The target is the BRCT domain of DNA ligase from Ehrlichia canis.

Target sequence: SHLSLLHGKTIVFTGELSNMSRHEAKTKSETAGAKVSSSLSKNTDFLIVGNNPGSKYKKAQSLNIQILTEDLWLQYISPNTNEN

Starting minibinder: MTKEEILEELEEIREELREEREPYSKEIRRYEEIDNISEEVWEELKKQGYEKAAKKMEELKKLVAKEWMIVDDKWYAVHKKIKKVNRMIREVE

Here is the predicted structure of the unmutated complex.
């Protein structure tokens, strides 16, 4: 998509991020228009999964929350999907 | 030092760093559990109409999230060192 798929979405991180700090990941996600929450709830649109995910992984499955890998999330916050 | 001896030293350093990182990994998983419990309690307080208590739980969850971020930063700092050692191992190859 031309626009970030995370715009207007609520996301939560689980596990350990390999590509950047959690603080940086939060900042980049917010810049892309996402709301970053520490808590997983029914209102969460995506759970972003790093290494060694914790209990939020199973909770997301039970709530039918979409799970994204860290690498796919990186693609979504990057504006590299353009028309050229 | 020989190429093999250099690689052995780098691998030992990497293992020591992985050992340094592991306690932070355990703390992160522990914070995830605490947050899940806190969220469940918050949801029940809201459901029962205990708005003042729910507000206090929100404040607690924010403090937990702040401490969680600090531990995550520490984990990542060690992780960066591991990434550097991985690059050094590749360069010796």
């Amino acid at each position: 998509s031309h626009l970030s798929l995370l715009h207007g979405k609520t996301i939560v991180f689980t596990g350990e991020l390999s590509n950047m700090s959690r603080h940086e990941a939060k900042t980049k996600s917010e810049t892309a228009g996402a709301k970053v929450s520490s808590s997983l709830s029914k209102n969460t649109d995506f759970l972003i999964v790093g290494n060694n995910p914790g209990s939020k992984y199973k909770k997301a499955q039970s709530l039918n929350i979409q799970i994204l890998t860290e690498d796919l999330w990186l693609q979504y916050i990057s504006p590299n999907t353009n028309e050229n | 030092m020989t190429k093999e001896e250099i690689l052995e030293e780098l691998e030992e350093i990497r293992e020591e760093l992985r050992e340094e990182r592991e306690p932070y990994s355990k703390e992160i998983r522990r914070y995830e559990e605490i947050d899940n419990i806190s969220e469940e309690v918050w949801e029940e307080l809201k459901k029962q109409g205990y708005e003042k208590a729910a507000k206090k739980m929100e404040e607690l969850k924010k403090l937990v999230a702040k401490e969680w971020m600090i531990v995550d930063d520490k984990w990542y700092a060690v992780h960066k060192k591991i990434k550097k050692v991985n690059r050094m191992i590749r360069e010796v190859e």

All complexes described here are computer models, and every outcome is a prediction drawn from them, not a measurement.

What does E39→Q do in the binder's first helix? E39 hydrogen-bonds to target S39 and rests against it. The variant ranks better and becomes the template, the design that further mutations build on and are compared with. Q39 keeps the same contacts, so they do not explain the gain. Elsewhere, binder W68 meets target R22, while binder D72 loses its salt bridge to R22 and binder N36 its hydrogen bond to target K56.

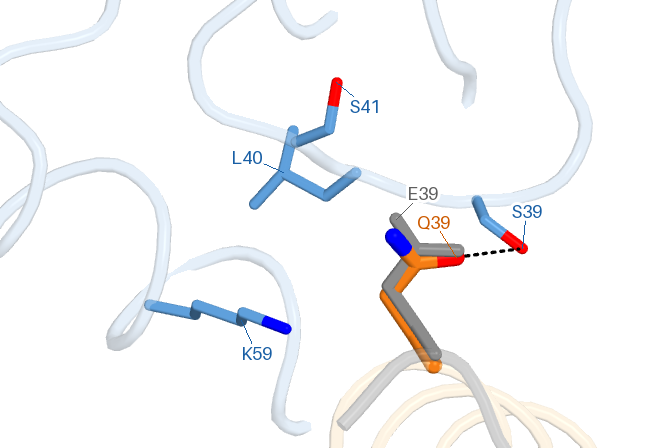
E39→Q near target S39, L40 and S41, with the old side chain gray, the new one orange and target residues blue. These views use one predicted model apiece and draw its polar contacts as dashes; only those that persist from model to model count as bonds in the text.

How do E32→Y and D73→K fare together? Binder E32 hydrogen-bonds to target T14 and the backbone of G15 and G54, while D73, on the second helix, only grazes target S21 and H23. The pair scores far below the template. No reliable bound arrangement emerges. A bulky ring may fit poorly where a carboxylate accepted hydrogen bonds, though the charge reversal at 73 could also contribute.

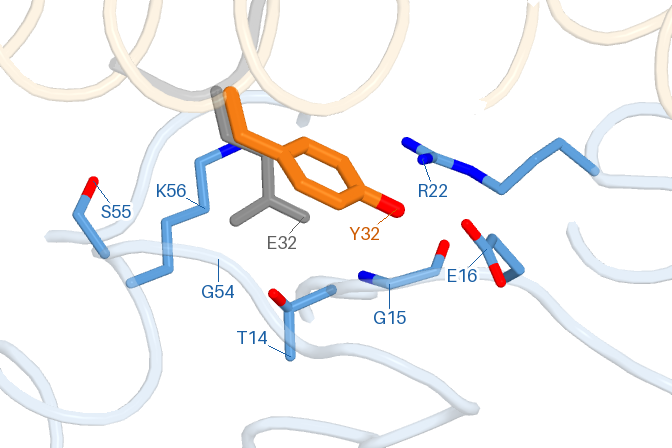
E32→Y laid onto the template's pose, near target T14, G15 and G54.

What follows from D35→N, K52→E, M69→Y and D72→G? Binder D35 hydrogen-bonds to target S39 and pairs with K56, and binder K52 has no lasting contact. M69 lies against target R22 and H23, and binder D72 bonds to the R22 backbone. Predicted affinity decreases sharply. The binder cannot be placed with confidence, so the cause stays open, although removing the carboxylates at 35 and 72 may play a part.

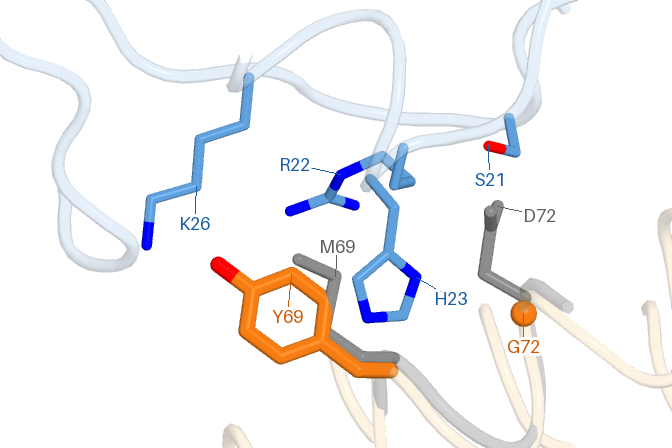
M69→Y and D72→G laid onto the template's pose, near target R22 and H23.

What about N36→V with E40→D, both on the first helix? N36 hydrogen-bonds to target S55, and E40 hardly reaches target K59. This step outperforms the template in silico, and both mutations are kept. V36 nestles against target S55 and K56, and D40 forms a salt bridge with K59. The added packing and charge pairing plausibly outweigh the hydrogen bonds lost at binder positions 33, 36 and 39.

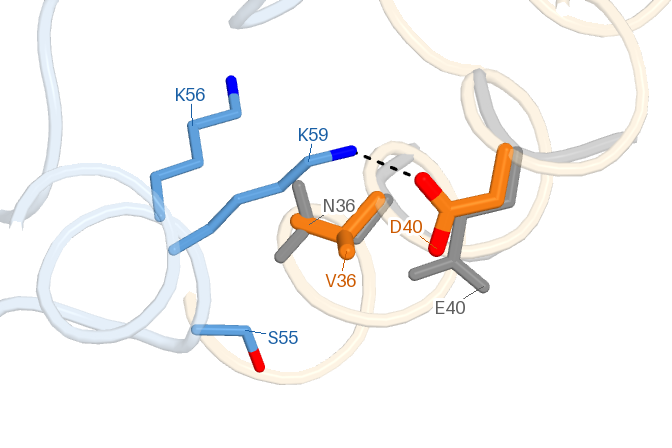
N36→V and E40→D beside target S55, K56 and K59.

Does shortening another acid, E33→D, matter? Binder E33 now only brushes target S55. The ranking is essentially unchanged, and the template keeps E33. D33 gains a hydrogen bond to S55, which perhaps offers little over bonding to water.

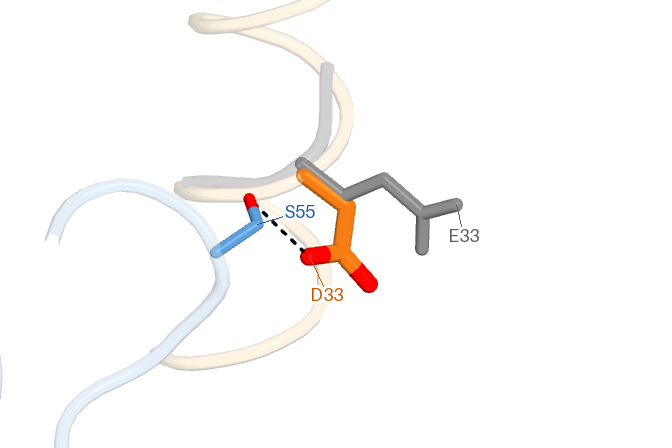
E33→D beside target S55.

What is the effect of D40→A? Binder D40 holds the salt bridge to target K59. The mutation is expected to hurt and is set aside. A40 makes no lasting contact, and a restored hydrogen bond from binder Q39 to target S39 does not compensate. Because only one residue changes, this suggests the charge pair itself is useful.

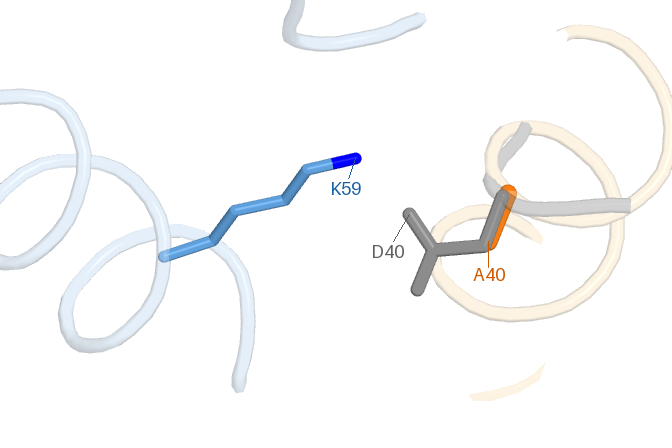
D40→A beside target K59.

How does the design respond to Q39→F and D73→S? Binder Q39 leans on target S39, and in this template D73 hydrogen-bonds to target H23. The variant ranks far worse. F39 spreads across target S39, L40 and S41, while S73 loses touch with the target. The ring may suit this largely polar loop poorly, or the bond to H23 may be missed. Either way, wider contact does not guarantee a better prediction.

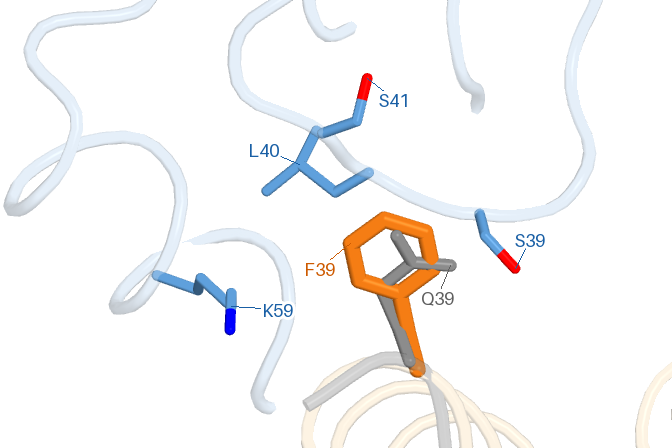
Q39→F near target S39, L40 and S41.

What happens with W75→K on the second helix? The tryptophan lies against target E16 and L17. Predicted affinity decreases, so W75 stays. K75 still touches E16 and hydrogen-bonds to the L17 backbone, but forms no salt bridge. A thin, flexible chain probably covers this loop less well than a broad ring.

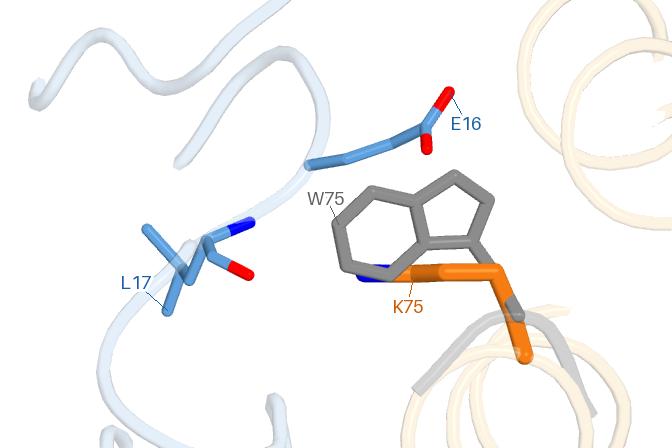
W75→K beside target E16 and L17.

Where do R29→H, E32→D, V36→L and K61→G leave the design? Binder R29 skims target E16 and N52, E32 bonds to target T14, G15 and G54, V36 sits against target S55 and K56, and K61 hydrogen-bonds to target S39. The combination underperforms in silico by a wide margin. D32 keeps the bonds to T14 and G15 and pairs with K56, but no longer bonds to G54. L36 trades K56 for target K59, H29 stays marginal, and G61 leaves S39. Shorter reach at 32 and a looser hold on S39 are both plausible causes.

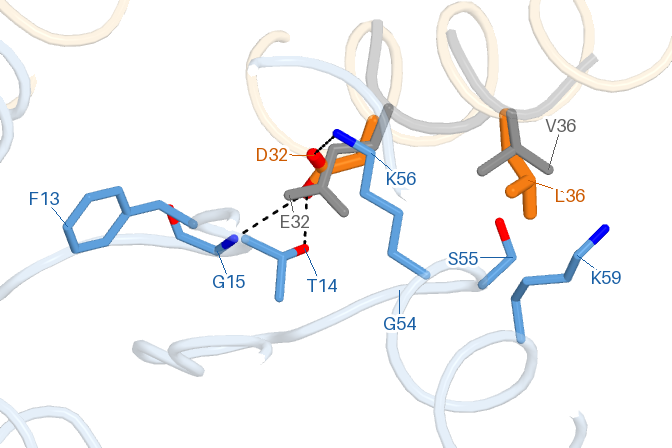
E32→D and V36→L near target T14, G15, S55 and K56.

What comes of E43→R with K83→V? Both binder residues make only glancing contact, E43 with target S41 and K83 with target S18 and N19. The result scores far below the template. The modeled complex is too uncertain to read, and the light original contacts do not account for so large a drop.

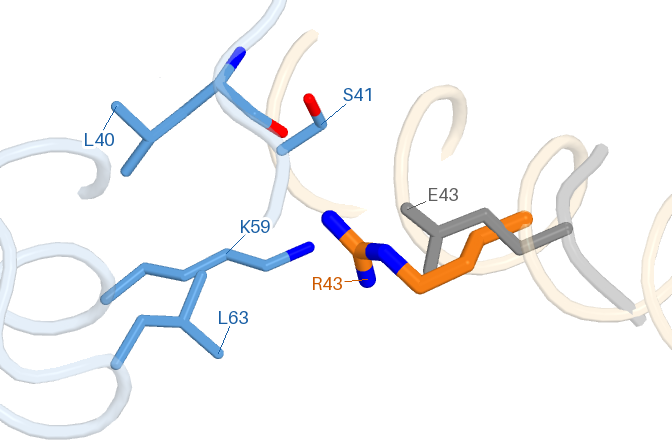
E43→R laid onto the template's pose, near target S41 and K59.

How do R29→N, D35→Q, D72→G and W75→R add up? Binder R29 is peripheral, D35 engages target S39 and K56, D72 bonds and pairs with target R22, and W75 covers target E16 and L17. Predicted affinity holds about level, and the template stands. N29 and G72 scarcely touch the target, Q35 hydrogen-bonds to K56, and R75 forms a salt bridge with E16. Binder D73 takes up a bond to the R22 backbone, so new interactions may be offsetting lost ones.

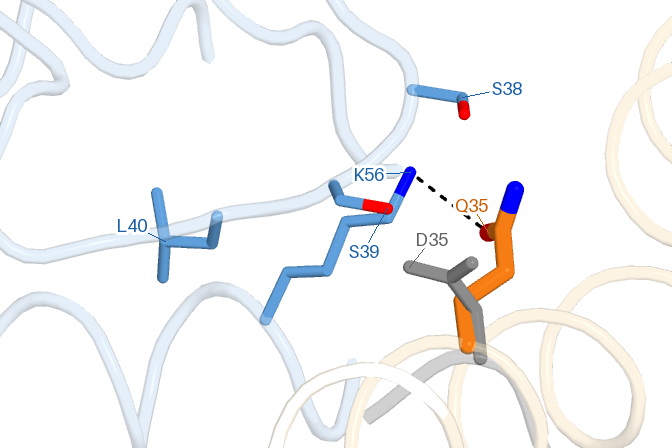
D35→Q near target S39 and K56.

What do E11→R, R29→Q, W68→S and M69→Y bring? Binder E11 has no stable target contact, R29 skims target E16 and N52, W68 rests on target R22, and M69 on target R22 and H23. The set is expected to help and becomes the new template. Q29 hydrogen-bonds to the N52 backbone, Y69 lies against R22 and H23, and neither R11 nor S68 makes lasting contact. Binder E32 and K83 gain bonds to the backbone of target K56 and S18, respectively. These backbone bonds may explain the gain, but no single mutation can take the credit.

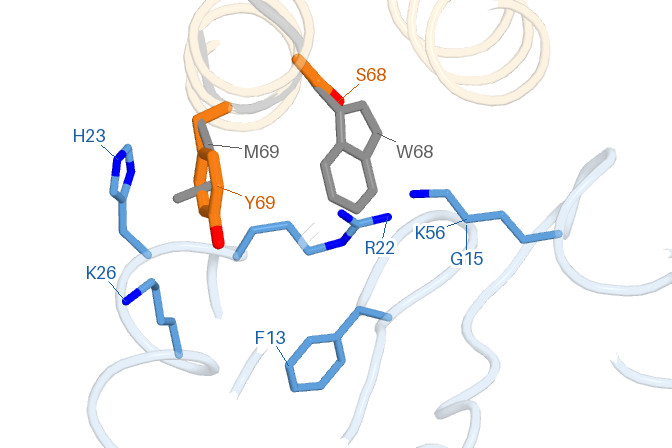
M69→Y and W68→S near target R22, H23 and K26.

How does a step with I28→E, Q29→H, E32→N and D40→N compare? Binder I28 grazes target E16, Q29 bonds to target N52, and D40 pairs with target K59. E32 now combines its hydrogen bonds with a salt bridge to target R22. The variant ranks far worse. E28 pairs with R22 and H29 keeps the N52 bond, but N32 makes only faint contact and N40 offers K59 just a hydrogen bond. Neutralizing positions 32 and 40 is the likely cost.

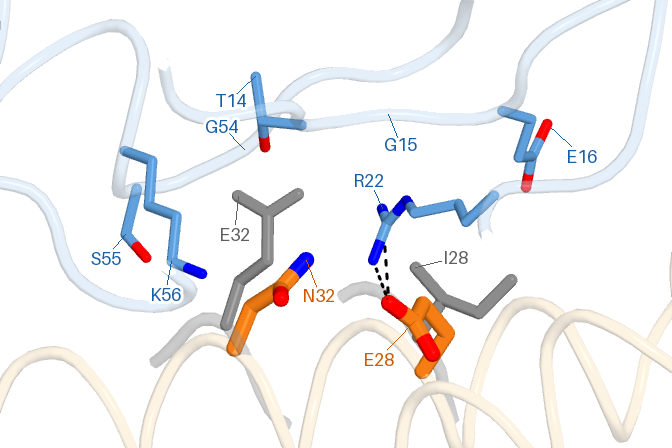
E32→N and I28→E near target T14, E16, R22 and K56.

Does Y76→Q change the picture? Binder Y76 hydrogen-bonds to the backbone of target N19 and lies along N19, M20 and S21. The variant scores about even with the template and is not adopted. Q76 bonds to the backbone of target L17 and M20 and still touches S21, so polar contacts apparently can stand in for the ring.

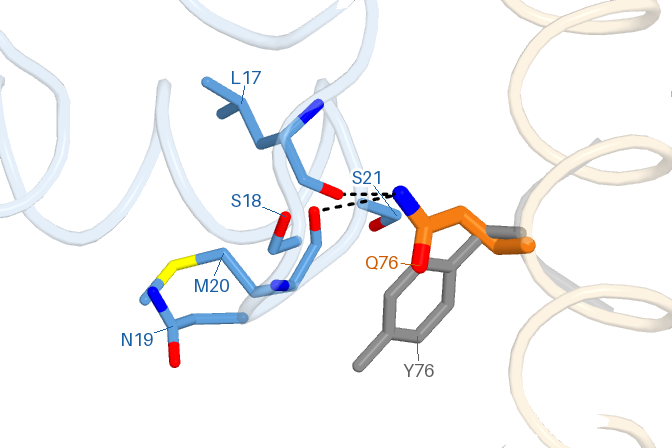
Y76→Q beside the target loop from L17 to S21.

What does Q39→T do? Binder Q39 rests against target S39. The two designs rank about the same, and Q39 remains. T39 hydrogen-bonds to S39, suggesting that either neutral polar side chain suits this spot.

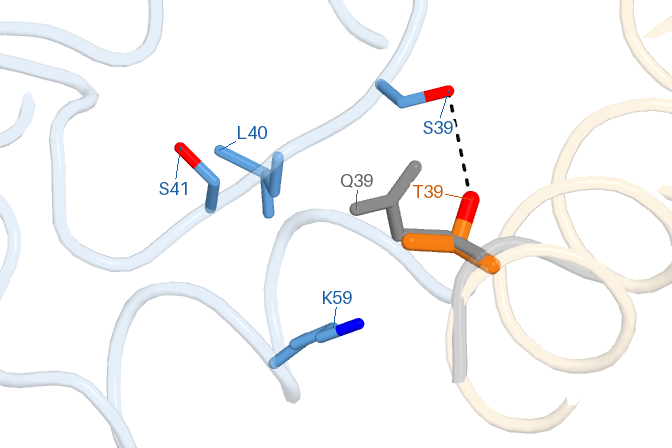
Q39→T near target S39, L40 and S41.

And how does E32→K fare? Binder E32 bonds to target T14 and the backbone of G15, G54 and K56, and pairs with R22. Predicted affinity decreases steeply, and the mutation is dropped. No trustworthy pose is found. Lysine cannot accept those hydrogen bonds and would bring positive charge near R22 and K56, which probably disrupts the site.

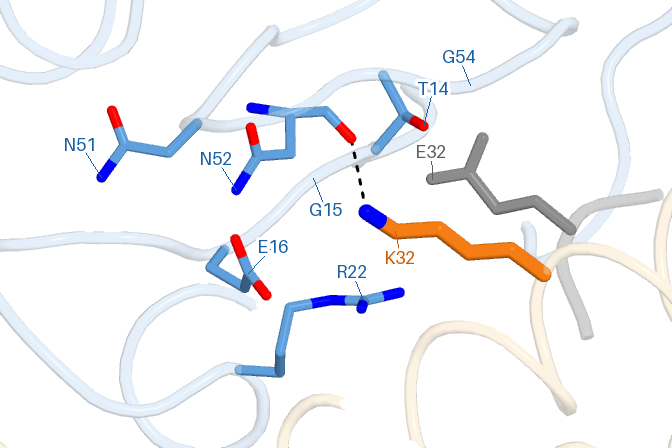
E32→K laid onto the template's pose, near target T14, G15, R22 and G54.

The best design overall carries E11→R, R29→Q, N36→V, E39→Q, E40→D, W68→S and M69→Y, and it ranks far better than the start.

Its sequence: MTKEEILEELREIREELREEREPYSKEIQRYEEIDVISQDVWEELKKQGYEKAAKKMEELKKLVAKESYIVDDKWYAVHKKIKKVNRMIREVE

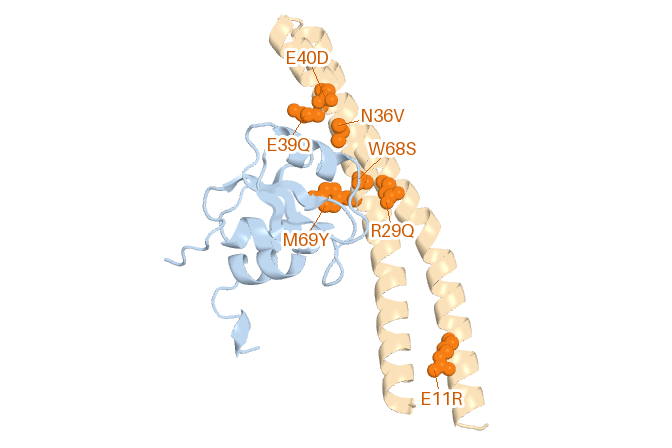
The final complex, with the target pale blue, the binder pale orange and side chains that differ from the start as orange spheres.

Against this target, the predictions favor a first helix that presents acids to basic residues. The clearest case is glutamate at 32, which reaches target T14, R22 and the nearby backbone. Every variant replacing it ranks far worse, although only lysine is tested alone. Aspartate at 40 pairs with target K59, and aspartate at 35 with target K56. Around them, the favored design has valine at 36 against target S55 and K56, glutamine at 29 by target N52, and a neutral polar residue at 39, which joins binder K61 at target S39.

On the second helix, the predictions prefer tryptophan to lysine at 75, over target E16, while tyrosine and glutamine serve about equally at 76. Binder Y69, D72 and D73 meet target R22 and H23, though D72 is dispensable in one combination, and binder H79 and K83 bond to the backbone of target S18. The changes to avoid are positive charge at 32 and loss of the acid at 40. With less certainty, since they are tested only as pairs, so are Q39→F with D73→S and E43→R with K83→V.